# Mutating a nanobody against a betaproteobacterial DNA-binding protein

The starting design is a nanobody (VHH) modelled against a DNA-binding protein from Betaproteobacteria. Every structure and binding verdict here comes from computation, not experiment.

Target: MDALRIATKAVEIYAARHPRPPHVTITQAAEMLGRSRGTVSTMLDRYKIRLNACGQIPIECVDRLLAASD

Starting nanobody: QVKLEESGGGSVQAGGSLRLSCAASGHIYSNYLMGWFRQVPGKEREGVARISSRINYTWYADSVRDRFTISQDNAKNTVYLQMNSLKLEDTAIYYCTLRQYDDDTDPDLPPVWGQGTQVTVSS

Predicted complex (target, then binder):
């Protein structure tokens, strides 16, 4: 058994299981949404999504914005 | 102006697979979100899958998660939707869409939509 092959597979499995930080910055959300930061801020106001004390939002909020029709 | 060329639609039996492609041409910025929405006549259009160009963030509707896979080839500004284990309820017109922004401008550009491609799943 090739130890390098096994180690490579383990890294791939780990990465697939940890793809998402629980919170993101406005800049990160903008990159995920393909929108400017100003537009993201407007969307947060429109959908009544509040930033936490660190200026971040839960990643599930970005998923809800991605689900919304343009 | 940006144009989208869709391909890969058609008819397939339930349980089958199809692969959709969408190529963007024109003035394409490095930061964009591409993907597909679908619409059954008489119903509201719904998101299917989206992928961000710069960071490869993918999003899927719950109804297609684990059956559909979106991917991209950034050199060609092209996205692909691999649709496996197709069901009757996947029958719809699939529209490619692109939304982009320029880091140096405040308002985003309006979204661009493809003409749509029919996907029909039969028993």

Numbering is sequential along each chain, without an antibody scheme. The binder's CDR2 lies against a helical surface that includes target M32, I59, D63 and L66. CDR3 meets the target's G34–S36 loop, and CDR1's L33 touches the target's own L33. Each mutant is made from, and compared with, the best so far, called the working design.

## I55Y

Is I55Y likely to strengthen binding?

Prediction: Yes, likely. In CDR2, isoleucine touches only target M32. Tyrosine also reaches Q28 and E31 and hydrogen-bonds to E31, which plausibly outweighs a few contacts lost elsewhere. This mutant becomes the working design.

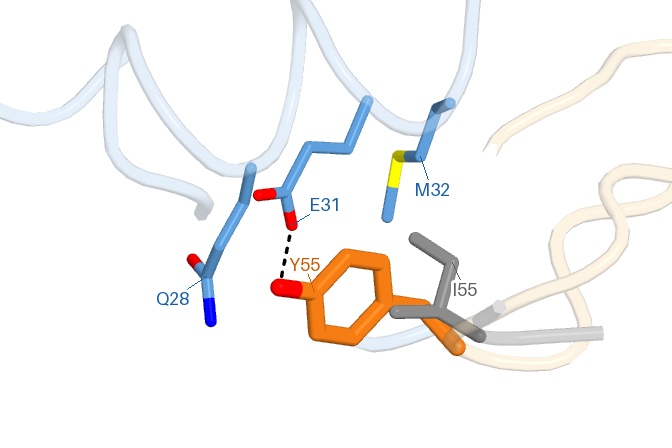
I55Y beside target Q28, E31 and M32, with the old side chain gray, the new orange and target residues blue. Only one of the repeated predictions is pictured each time, with dashes for its possible hydrogen bonds; a bond that most other predictions lack is treated as absent in the text.

## N56R and T58P

Are N56R and T58P tolerated without loss of affinity?

Prediction: No, affinity is lost. Arginine finds no lasting partner, and the binder repositions. Proline, which lacks an amide hydrogen, loses T58's backbone hydrogen bond to target R20. Either CDR2 mutation could be responsible.

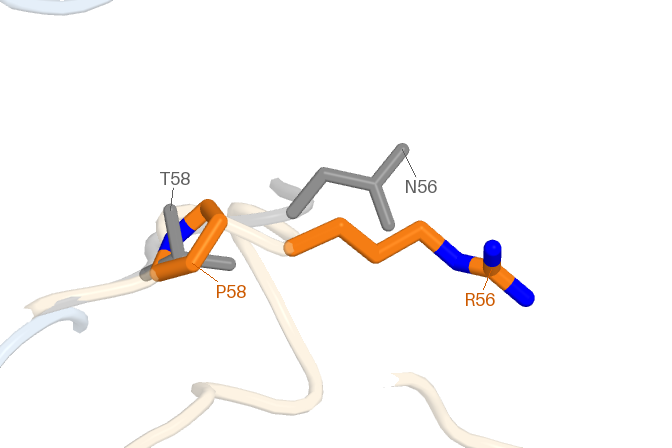
N56R and T58P, with no target residue close enough to draw.

## S52W and Y55W

True or false: would S52W with Y55W cost the binder some binding?

Prediction: True, a great deal. Both original residues touch target M32, and the mutant cannot be placed reliably. Two tryptophans may overcrowd this spot.

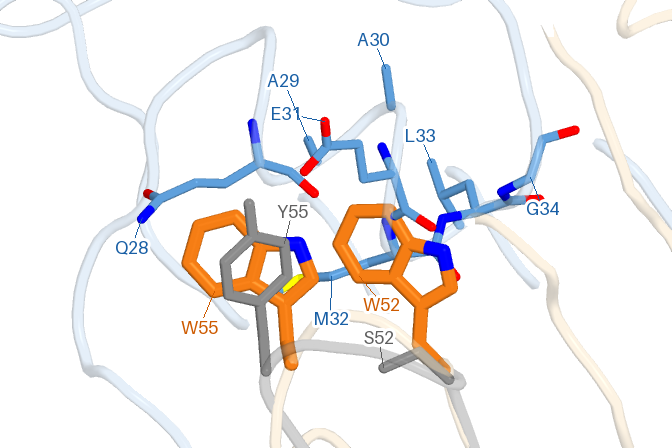
S52W and Y55W laid onto the earlier pose, near target Q28, E31 and M32.

## R99E

Does R99E make a better, worse or equivalent binder?

Prediction: A far worse one. CDR3's R99 lies against target G34 and R35, so glutamate might seem to relieve charge repulsion. Yet no dependable complex emerges, and the contacts do not explain why.

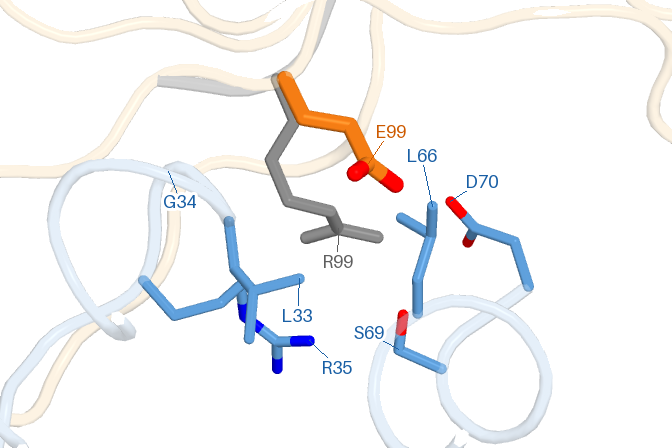
R99E laid onto the earlier pose, near target G34, R35 and D70.

## L33M and Y55F

Is binding gained or reduced with L33M and Y55F?

Prediction: Reduced. Methionine keeps target L33 and adds L66. Phenylalanine keeps tyrosine's neighbors but has no hydroxyl to bond with target E31. That loss is a plausible cause, though the pairing leaves it unproven.

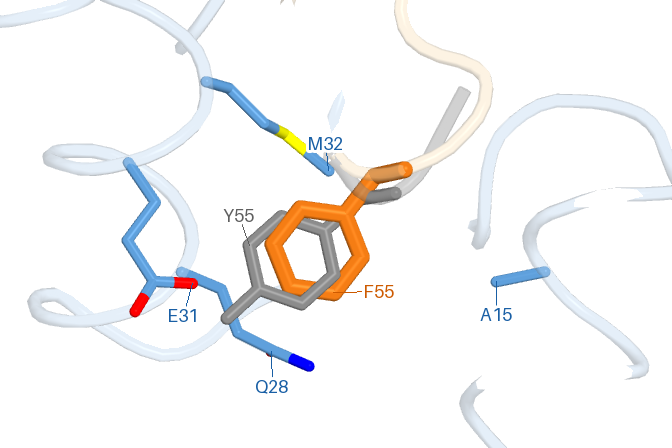
Y55F beside target Q28, E31 and M32.

## L33F and Y57R

Do L33F and Y57R enhance binding?

Prediction: No, they greatly reduce it, leaving no trustworthy pose. Binder Y57 covers target M32, I59, V62 and L66 and hydrogen-bonds to D63. Arginine may suit that greasy patch poorly, and phenylalanine may crowd target L33.

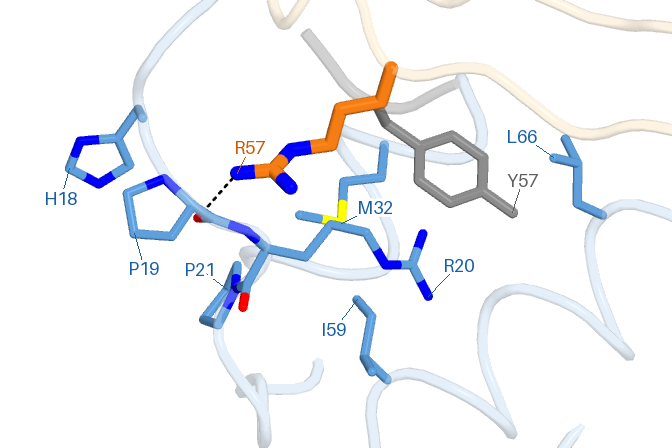
Y57R near target M32, I59 and L66.

## S52A and P107S

Are S52A and P107S likely to strengthen binding?

Prediction: Yes, likely. Alanine keeps the contact with target M32, perhaps suiting it better than polar serine. Serine 107 grazes target S36, where proline had no regular partner, and binder D103 gains a salt bridge to target R37. Neither mutation can claim sole credit, and both enter the working design.

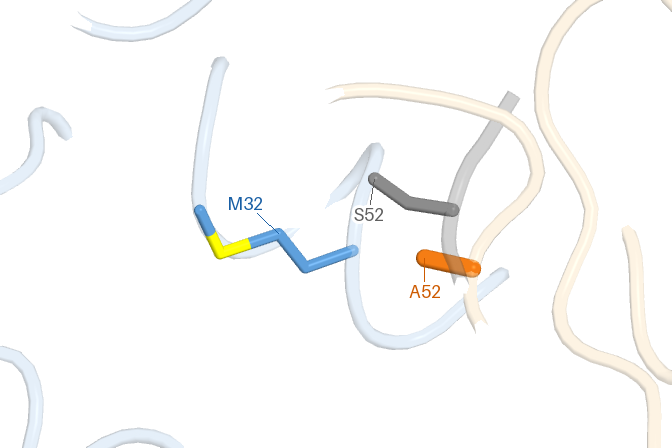
S52A beside target M32.

## R50L and Y55G

Are R50L and Y55G tolerated without loss of affinity?

Prediction: No, affinity drops. Leucine still touches target L66 but cannot form R50's salt bridge to D70. Glycine gives up the ring's contacts and its hydrogen bond to target E31. Both losses may matter.

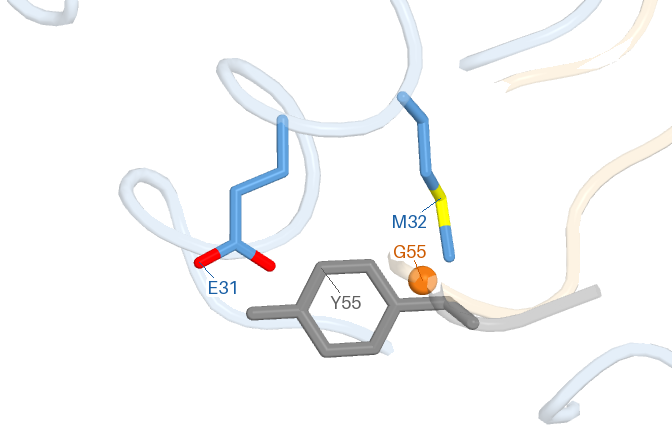
Y55G near target E31 and M32.

## T105S

True or false: would T105S cost some binding?

Prediction: False; binding is about the same. Neither side chain at this CDR3 position consistently touches the target. The working design keeps threonine.

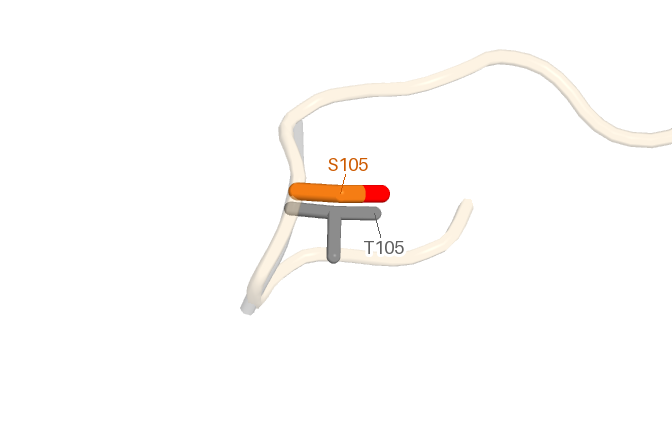
T105S, with no target residue close enough to draw.

## N31F

Is the N31F mutant better, worse or equivalent?

Prediction: Roughly equivalent. In CDR1, phenylalanine rests against target E31 as asparagine does. The salt bridges of binder R54 and D103 disappear, suggesting neither is essential. N31 stays.

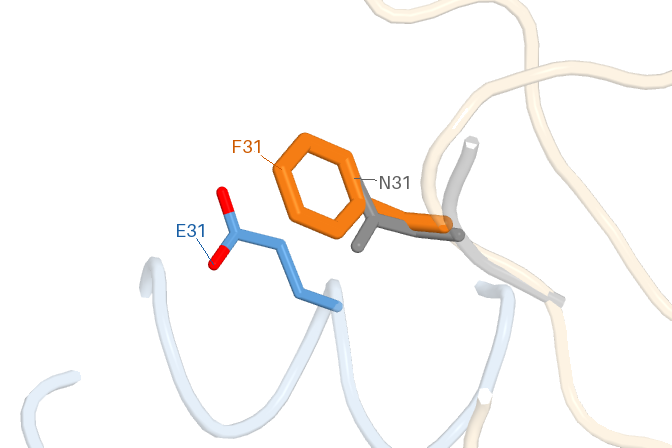
N31F beside target E31.

## N31G and Y57M

Is binding gained or reduced with N31G and Y57M?

Prediction: Reduced. Methionine still covers the hydrophobic patch but loses tyrosine's contact with target R20 and hydrogen bond to D63. Greasiness alone may not suffice, although glycine's fainter contact with target E31 could also contribute.

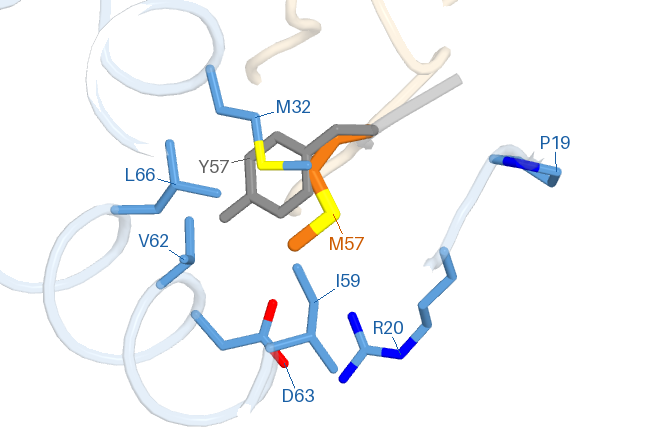
Y57M among target R20, M32, D63 and L66.

## R54G and N56E

Do R54G and N56E enhance binding?

Prediction: No, it is essentially unaltered. The salt bridge to target E31 goes, but both new residues form backbone hydrogen bonds with target H18, and glutamate rests against P19 and R20. The changes may offset each other, and neither is kept.

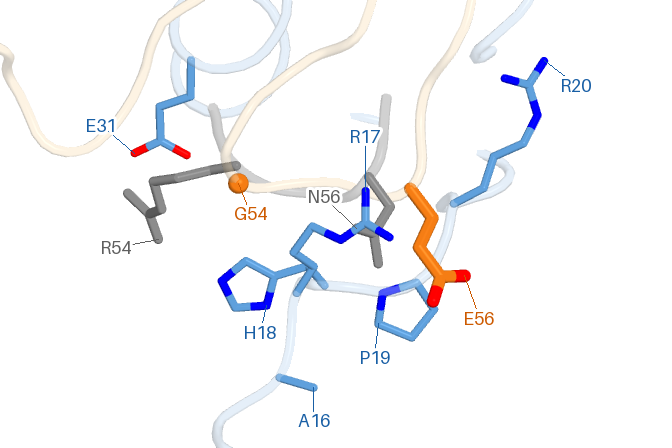
R54G and N56E near target H18, P19, R20 and E31.

## L33T and N56Y

Are L33T and N56Y likely to strengthen binding?

Prediction: No, they probably weaken it greatly. Threonine trades contact with target L33 for hydrogen bonds to the M32 and G34 backbone. Tyrosine, where asparagine made only glancing contact, spreads along target A15–H18. Losing the leucine may outweigh these additions, but its effect is not isolated.

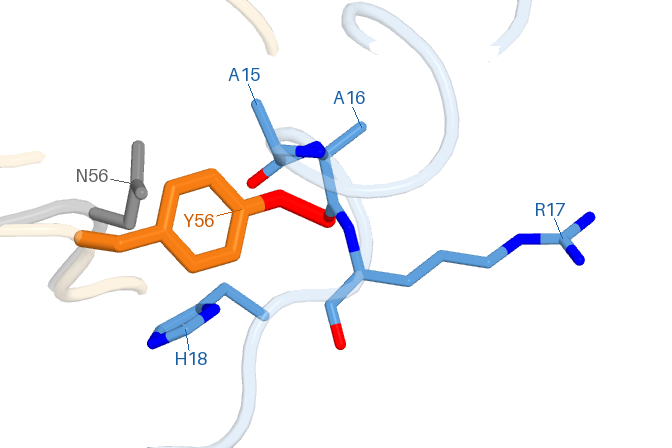
N56Y beside target A15, A16, R17 and H18.

## R50I

Is R50I tolerated without loss of affinity?

Prediction: No, much is lost. Isoleucine keeps target L66, but D70 loses both its salt bridge and its contact with binder framework F37. A positive charge seems useful here, though the bridge cannot explain why the R50L double mutant suffers less.

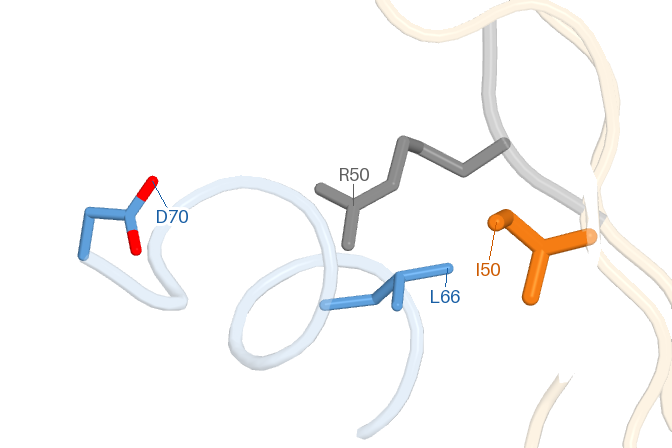
R50I near target L66 and D70.

## Y101R and S107I

True or false: would Y101R with S107I cost some binding?

Prediction: False; binding improves. Tyrosine lies along target A30 and G34–S36. Arginine retains R35, adding a salt bridge to E31 and a backbone hydrogen bond with G34. Isoleucine, like serine, only skims target S36, so arginine is the likelier contributor. Both join the working design.

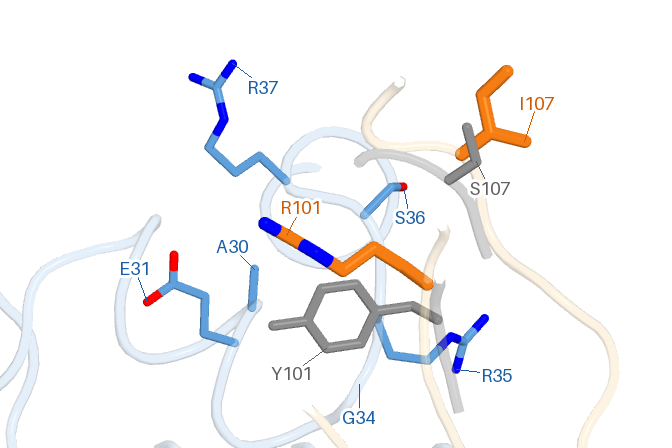
Y101R and S107I near target E31, G34, R35 and S36.

## L33H

Does L33H make a better, worse or equivalent binder?

Prediction: A worse one. Histidine keeps target L33, reaches L66 and hydrogen-bonds to M32's backbone. However, binder R101 and D108 lose hydrogen bonds to target G34 and S36, suggesting that the ring disturbs CDR3's fit.

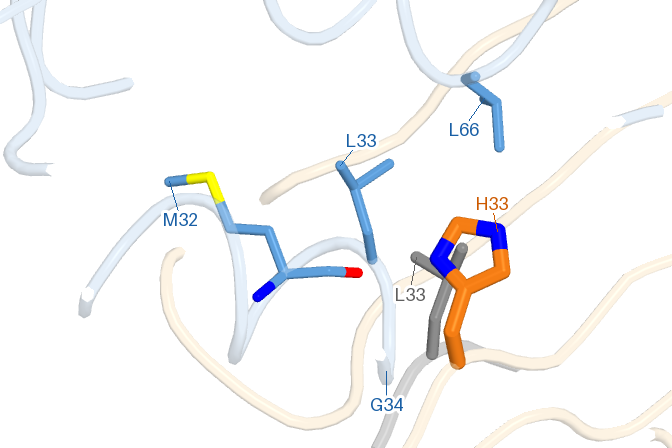
L33H among target M32, L33, G34 and L66.

## Y55A

Is binding gained or reduced with Y55A?

Prediction: Reduced. Alanine loses target Q28 and the E31 hydrogen bond, and scarcely reaches M32. Binder R101's salt bridge to E31 also goes. This single mutation supports tyrosine's importance.

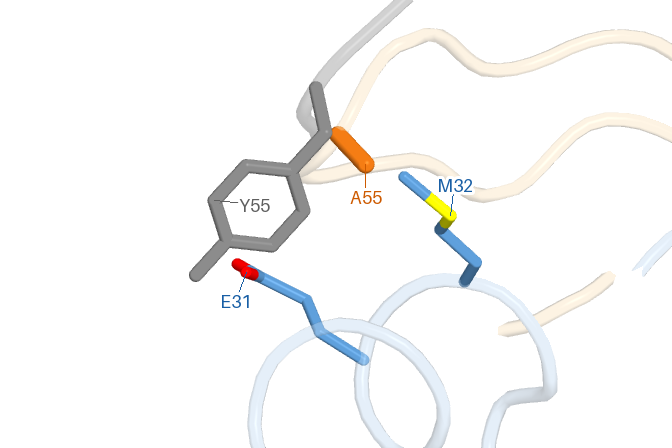
Y55A near target E31 and M32.

## D106Q and D108F

Do D106Q and D108F enhance binding?

Prediction: No, they sharply reduce it. In CDR3, D106 hydrogen-bonds to target R37's backbone, while D108 forms a salt bridge with R35 and hydrogen bonds with S36 and T39. Glutamine disengages, and phenylalanine lies against the loop without those bonds, probably a poor exchange on this polar surface.

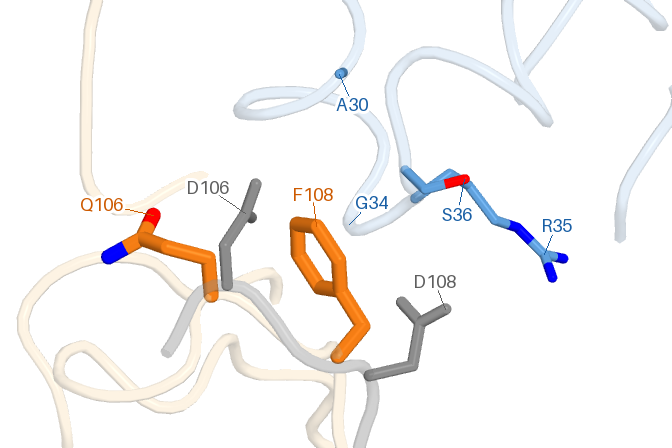
D106Q and D108F near target G34, R35 and S36.

## D106K and D108T

Are D106K and D108T likely to strengthen binding?

Prediction: No, they probably weaken it severely. Lysine just brushes target S36, and threonine replaces D108's network with a hydrogen bond to G34's backbone. Losing negative charge beside target R35 and R37 could explain both this result and the previous one.

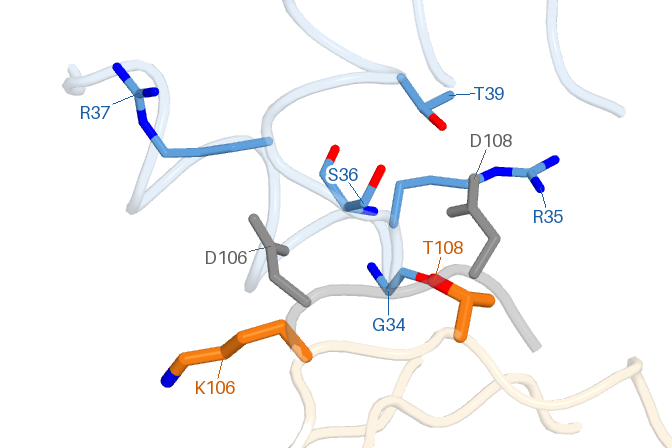
D106K and D108T near target G34, R35, S36, R37 and T39.

## The final design

The best design overall is the Y101R and S107I mutant. Relative to the start it carries S52A, I55Y, Y101R and P107I, and it is predicted to bind far better, with a confidently modelled interface.

Final nanobody: QVKLEESGGGSVQAGGSLRLSCAASGHIYSNYLMGWFRQVPGKEREGVARIASRYNYTWYADSVRDRFTISQDNAKNTVYLQMNSLKLEDTAIYYCTLRQRDDDTDIDLPPVWGQGTQVTVSS

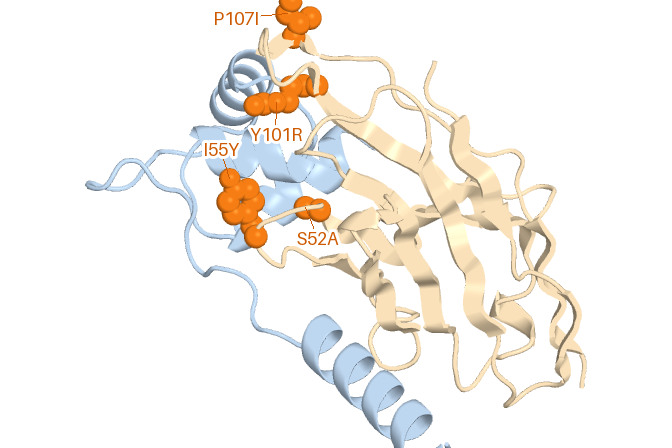
The final complex, with the target pale blue, the binder pale orange and side chains that differ from the start as orange spheres.

## What this target wants

Against the target's helices, the predictions favor tyrosines at binder positions 55 and 57, combining hydrophobic contact around target M32 with hydrogen bonds to E31 and D63. They also favor a small residue at binder 52, leucine at 33 and arginine at 50, although R50's salt bridge to target D70 is absent from the final model.

In CDR3, they favor arginine at 99, arginine at 101 reaching target E31, and aspartates at 106 and 108 facing target R35–T39. Evidence for positions 52, 57, 101, 106 and 108 comes only from paired mutations. Binder positions 31, 54 and 105 look more forgiving.

The predictions argue against paired tryptophans beside target M32, polar residues at binder 33, charge reversal at 99 and removing both aspartates. Extra contacts alone do not ensure better predicted binding.